Nanobody against a muconolactone isomerase domain-containing protein: a residue-by-residue walkthrough

The target is a muconolactone isomerase domain-containing protein from an unclassified Chloroflexota bacterium, possibly one domain of a longer chain: MQFLVLTKAGTTNLPPQVMLQLVRQTFEMVLEKREPRIKQAFSFAGERAGAFIIEAGSAEELSDIVSNLPFSGVVDVSIHALTTTEQALKTIKNAEQRVAQMAPAMGR
The binder is a nanobody (VHH) of 116 residues, and this is the starting design: QVQLQESGGGLVQPGGSLRLSCAASGDVSSIFQMGWYRQSPGKQRELVATILNNGKTNHVYSVKGRFTISRENAKNAWYLQMNSLKPEDTGVYYCHALLRSGAESWGQGTQVTVSS

Both chains are numbered sequentially as shown, so the nanobody numbers won't match the usual antibody schemes. Everything below, structures and binding outcomes alike, comes from a structure prediction model; nothing here was measured in an assay.

The site on the target has three parts. The first is a helix with Gln17, Val18, Gln21, Leu22, Gln25 and Met29 along it, plus Leu14 and Pro15 in the loop just before. The second is a charged loop, Arg34 to Arg37. The third is the stretch from Ser67 to Ser72, which includes Asn68 and Pro70. In the starting model, the binder's CDR1 sits on the helix through Phe32 and Gln33, CDR2 reaches the Ser67 to Ser72 stretch through Lys56, Asn58 and His59, and CDR3 lies near target Gln21. Framework residues Glu46, Val60 and Tyr61 cover the charged loop, with Glu46 forming a salt bridge to target Arg34. The starting design is the first template, and each variant is compared with the template of the moment.

The first variant is Phe32Leu, in CDR1. In the template, Phe32 packs against target Leu14, Val18 and Leu22, a greasy patch on and beside the helix. With the starting design as the baseline, Phe32Leu lowers predicted affinity for the target, so the template stays as it is. The model doesn't settle on a trustworthy placement for this variant, so there are no new contacts to read. A likely reason is that leucine is greasy too, but smaller and without the aromatic ring, so it fills the patch less well.

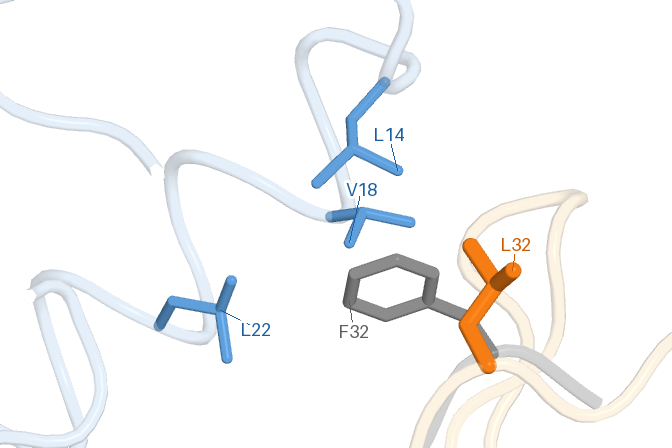
Close-up of Phe32Leu near target Leu14, Val18 and Leu22, with the old side chain in gray, the new one in orange and the target's residues in blue. These views use one predicted model apiece and draw its polar contacts as dashes; the description keeps to bonds found in a majority of the models.

Next door in CDR1 is Gln33, whose side chain hydrogen-bonds to target Gln25. The variant is Gln33Phe. The predicted binding call for Gln33Phe against the target is a loss, and the template is unchanged. Again the model offers no reliable pose. Phenylalanine can't form a side-chain hydrogen bond, so target Gln25 probably loses its polar partner.

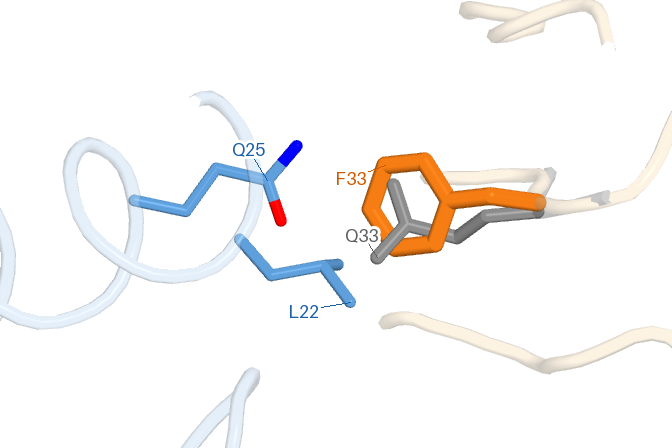
Close-up of Gln33Phe laid onto the earlier design's pose, with target Leu22 and Gln25.

Now CDR2, with Leu52Phe. In the template, Leu52 has no steady contact with the target, although it belongs to a loop that lies against it. For Leu52Phe, the model expects binding to rise, so Phe52 is carried forward. The new ring packs on target Leu22, while Phe32 gives up its own contact with that same leucine and keeps Leu14 and Val18. The gain probably comes from the larger aromatic side chain reaching a greasy residue that leucine didn't touch.

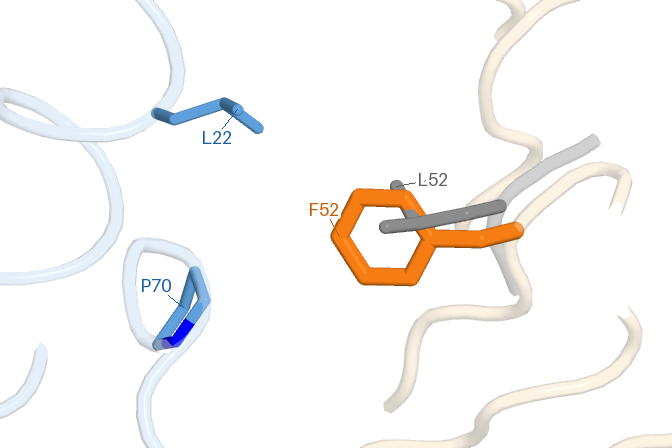
Close-up of Leu52Phe near target Leu22 and Pro70.

Back at position 33, the variant is Gln33Leu, made on the template with Phe52. Gln33 still holds its hydrogen bond to target Gln25. Relative to that template, Gln33Leu lowers predicted affinity for the target by a large margin, and it isn't kept. No dependable pose comes out. Leucine is smaller than phenylalanine but equally unable to hydrogen-bond through its side chain, so the missing polar partner fits both results here.

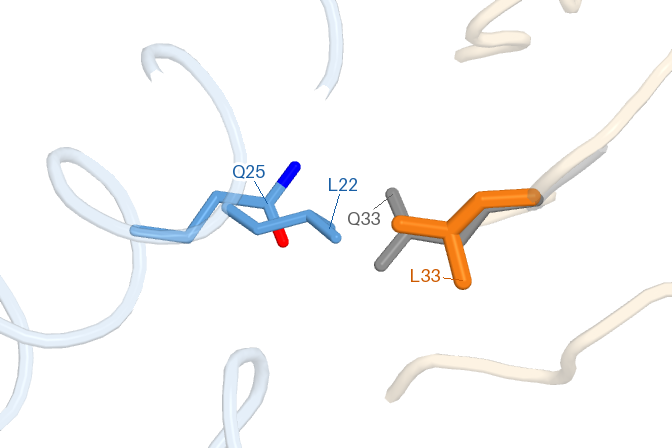
Close-up of Gln33Leu laid onto the earlier design's pose, with target Leu22 and Gln25.

In CDR3, the replacement is Glu104Thr. Glu104 packs on target Gln21 and forms a salt bridge with target Arg24. The predicted binding call for Glu104Thr is a gain, and Thr104 joins the template. The new contacts don't explain this: threonine only grazes Gln21, and the salt bridge is gone. One possible reading is that the salt bridge was worth little overall, since both charges have to shed water to form it.

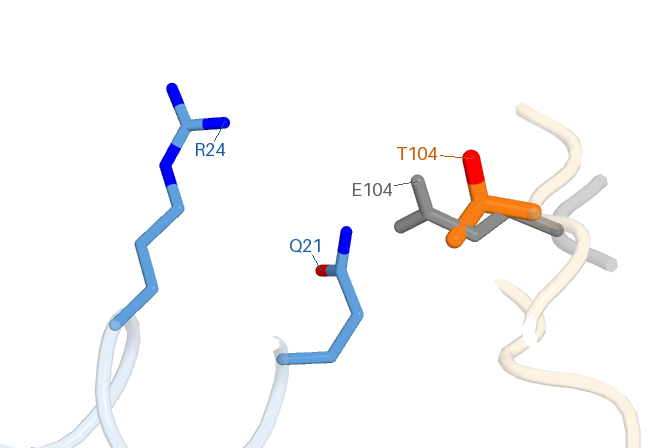
Close-up of Glu104Thr near target Gln21 and Arg24.

The next variant is Lys56Ser, in CDR2. The Lys56 side chain hydrogen-bonds to the backbone of target Ser67 and also to target Ser72. For Lys56Ser, the model expects binding to fall sharply, so Lys56 stays. There is no confident placement to inspect. Serine can still hydrogen-bond, but it is much shorter than lysine, so it probably can't reach the same partners.

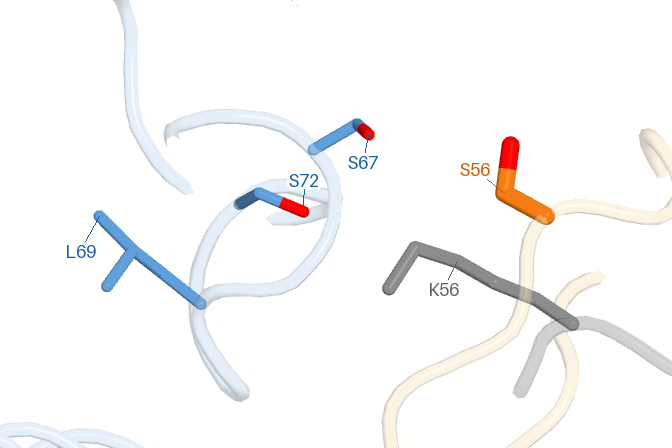
Close-up of Lys56Ser near target Ser67, Leu69 and Ser72.

Gly102Asp is in CDR3. Gly102 makes only light contact with target Gln17, Val18 and Gln21, as you'd expect from a residue with no side chain. Against the template, Gly102Asp lowers predicted affinity for the target by a wide margin, and the glycine is retained. The model can't place the variant with confidence. The inference is that there is little room here for a side chain, though the added negative charge might also matter.

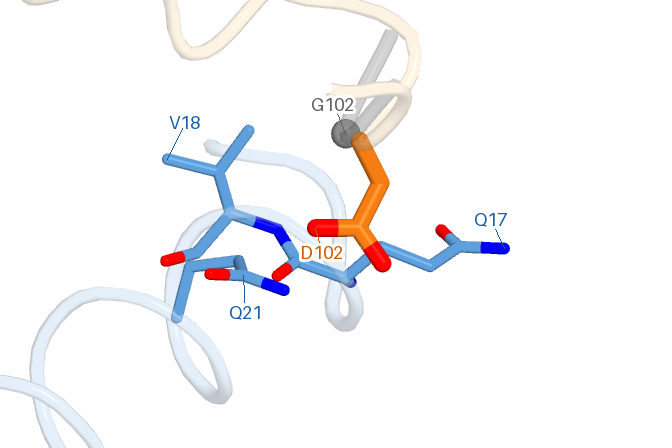
Close-up of Gly102Asp laid onto the earlier design's pose, with target Gln17, Val18 and Gln21.

Also in CDR3 is Arg100Trp. Arg100 lightly touches target Pro15 and Val18. The predicted binding call for Arg100Trp is no change, so Arg100 remains in the template. The contacts do change: Trp100 packs on target Leu14, and Phe32 regains target Leu22. Why these additions bring no predicted benefit isn't clear from the contacts.

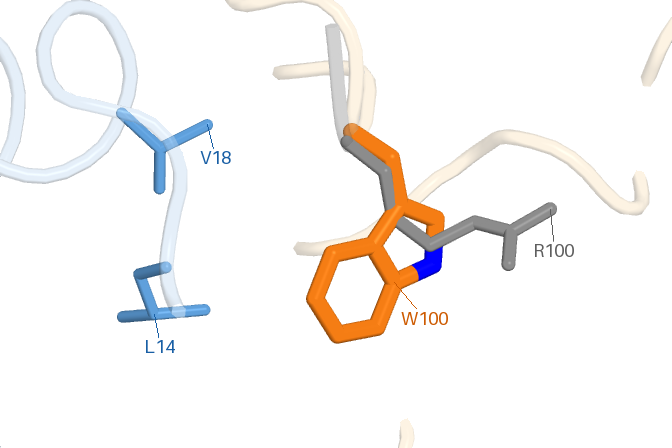
Close-up of Arg100Trp near target Leu14 and Val18.

The next variant is a pair, Lys56Gly/Thr104Tyr. Lys56 has its two hydrogen bonds, to target Ser67 and Ser72, and Thr104 brushes target Gln21. For the pair, the model expects binding to fall by a lot, and neither replacement is kept. The pose isn't reliable. Glycine has no side chain to hydrogen-bond with, which agrees with the Lys56Ser result, but the effect of Tyr104 can't be separated out.

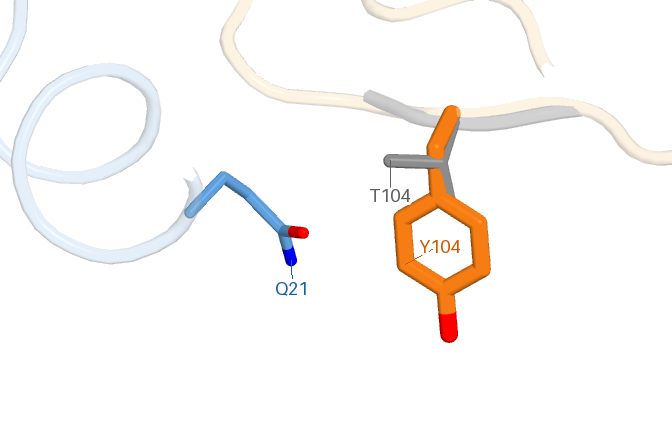
Close-up of Thr104Tyr laid onto the earlier design's pose, with target Gln21.

Gly102Asn returns to the glycine that lies close to target Gln17, Val18 and Gln21. Compared with the template, Gly102Asn lowers predicted affinity for the target greatly, so Gly102 stays. No pose can be trusted here either. Asparagine is about the size of aspartate but carries no charge, so charge alone can't account for both losses; the lack of room for a side chain fits both.

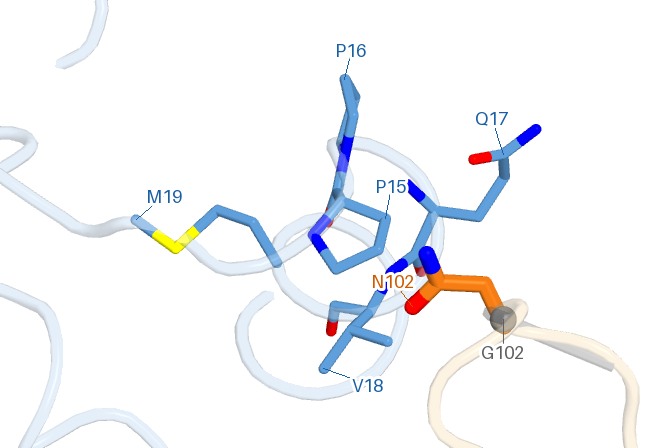
Close-up of Gly102Asn laid onto the earlier design's pose, with target Pro15, Pro16, Gln17, Val18 and Met19.

Another pair follows, Phe32Val/Phe52Tyr. Phe32 packs on target Leu14 and Val18, and Phe52 packs on target Leu22. The predicted binding call for the pair is a large loss, and both phenylalanines remain. There is no confident pose. Valine is much smaller than phenylalanine, and tyrosine adds a polar hydroxyl beside a greasy leucine; either could hurt, and this variant doesn't say which does.

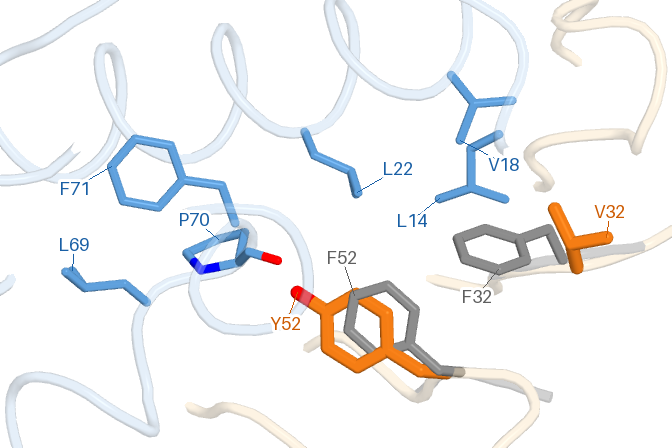
Close-up of Phe52Tyr and Phe32Val laid onto the earlier design's pose, with target Leu14, Val18, Leu22, Leu69, Pro70 and Phe71.

Phe32Met changes position 32 alone, where the ring still rests on target Leu14 and Val18. For Phe32Met, the model expects binding to fall heavily, and the template doesn't move. The placement is again uncertain. Methionine is greasy and fairly long but not aromatic, so greasiness by itself doesn't seem to be enough at this position.

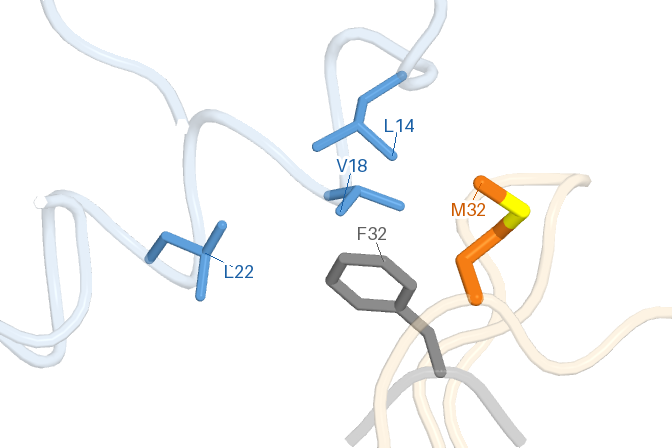
Close-up of Phe32Met near target Leu14, Val18 and Leu22.

Phe32Trp keeps an aromatic side chain at the same position, over the same target Leu14 and Val18. Relative to the template, Phe32Trp lowers predicted affinity for the target strongly, so Phe32 is kept. No reliable pose is available. Tryptophan is aromatic but bulkier, which suggests that the space is limited as well.

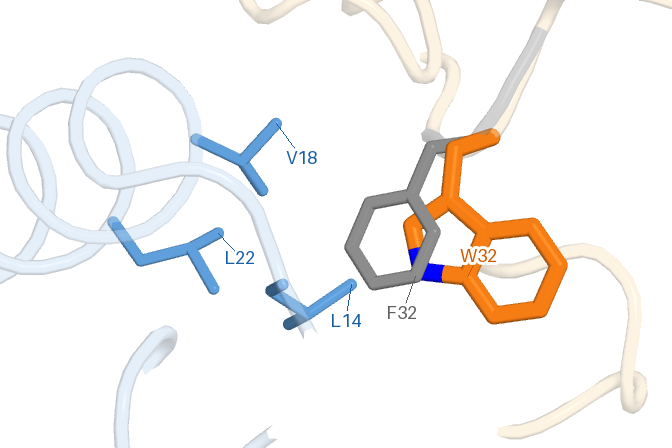
Close-up of Phe32Trp laid onto the earlier design's pose, with target Leu14, Val18 and Leu22.

The next pair is Gln33Arg/Lys56Gly. Gln33 hydrogen-bonds to target Gln25, and Lys56 to target Ser67 and Ser72. The predicted binding call for the pair is a large loss, and the template keeps both original residues. The model gives no firm pose. Removing the lysine side chain probably contributes, given Lys56Ser, but the share due to Arg33 is unknown.

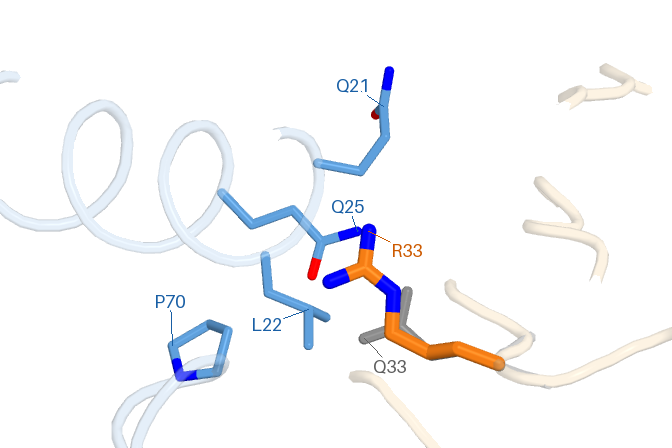
Close-up of Gln33Arg laid onto the earlier design's pose, with target Gln21, Leu22, Gln25 and Pro70.

Phe52Met is a single replacement in CDR2, where Phe52 packs on target Leu22. For Phe52Met, the model expects binding to fall, so Phe52 stays. Met52 still packs on Leu22, and Phe32 even regains its contact there, so the contact list doesn't explain the drop. Losing the aromatic ring is a plausible cause, no more than that.

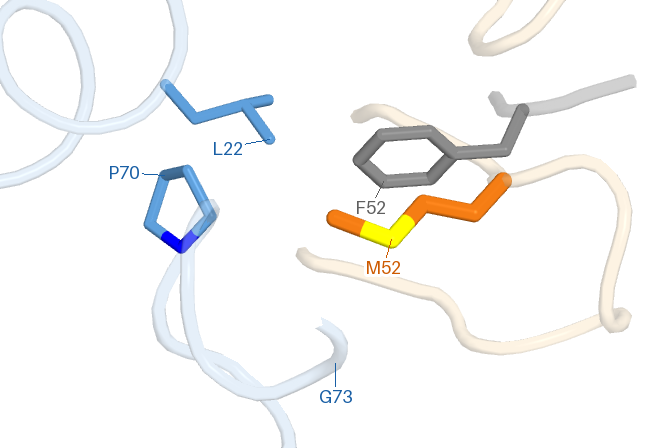
Close-up of Phe52Met near target Leu22, Pro70 and Gly73.

The last variant is Asn53Asp/Asn58Ile, both in CDR2. Asn53 has no steady contact with the target, and Asn58 packs on target Asn68. Against the template, the pair raises predicted affinity for the target by a large margin, and both replacements are carried forward. Asp53 still has no steady contact. Ile58 packs on target Asn68 and Pro70, and Phe32 again reaches Leu22. A greasy side chain suits a proline, which may be part of the reason, but the two replacements were never separated.

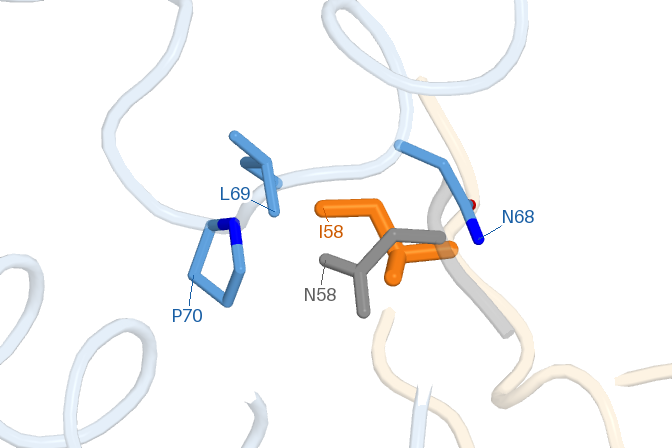
Close-up of Asn58Ile near target Asn68, Leu69 and Pro70.

That variant is the overall best. It carries Leu52Phe, Glu104Thr, Asn53Asp and Asn58Ile, and its predicted binding is far better than that of the starting design: QVQLQESGGGLVQPGGSLRLSCAASGDVSSIFQMGWYRQSPGKQRELVATIFDNGKTIHVYSVKGRFTISRENAKNAWYLQMNSLKPEDTGVYYCHALLRSGATSWGQGTQVTVSS

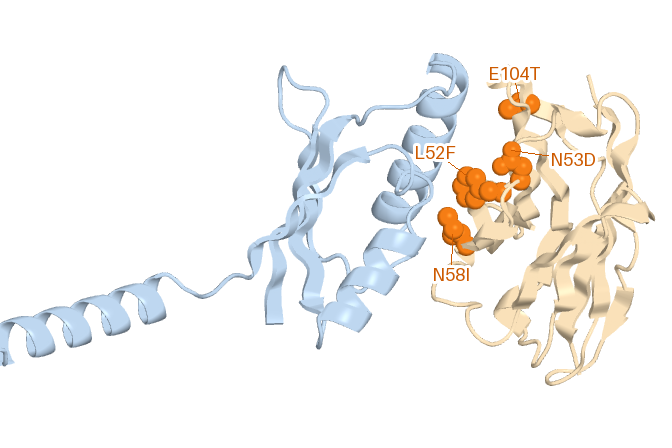
The whole final complex, with the target in pale blue, the binder in pale orange and the side chains that differ from the start as orange spheres.

So what does this target want from a binder, going by the predictions? On the helix, they favor phenylalanine at 32 over target Leu14, Val18 and Leu22: leucine, methionine and tryptophan each did worse alone, and valine did worse alongside another change. Position 33 favors glutamine, which can hydrogen-bond to target Gln25; avoid greasy side chains there, while arginine remains unresolved. Position 52 favors phenylalanine against Leu22 over leucine or methionine, with tyrosine tested only in a pair.

At the Ser67 to Ser72 stretch, keep a long side chain that can hydrogen-bond at 56, where lysine serves, and avoid short ones. Isoleucine at 58 looks promising next to Asn68 and Pro70, with the caveat that it arrived together with Asp53. In CDR3, leave 102 as glycine. Threonine is favored over glutamate at 104, for reasons the contacts don't show, and tryptophan at 100 buys nothing. At the charged loop, Glu46 pairs with target Arg34 and Tyr61 covers Glu35, Pro36 and Arg37; neither was varied, so keeping them is the cautious choice rather than a tested one.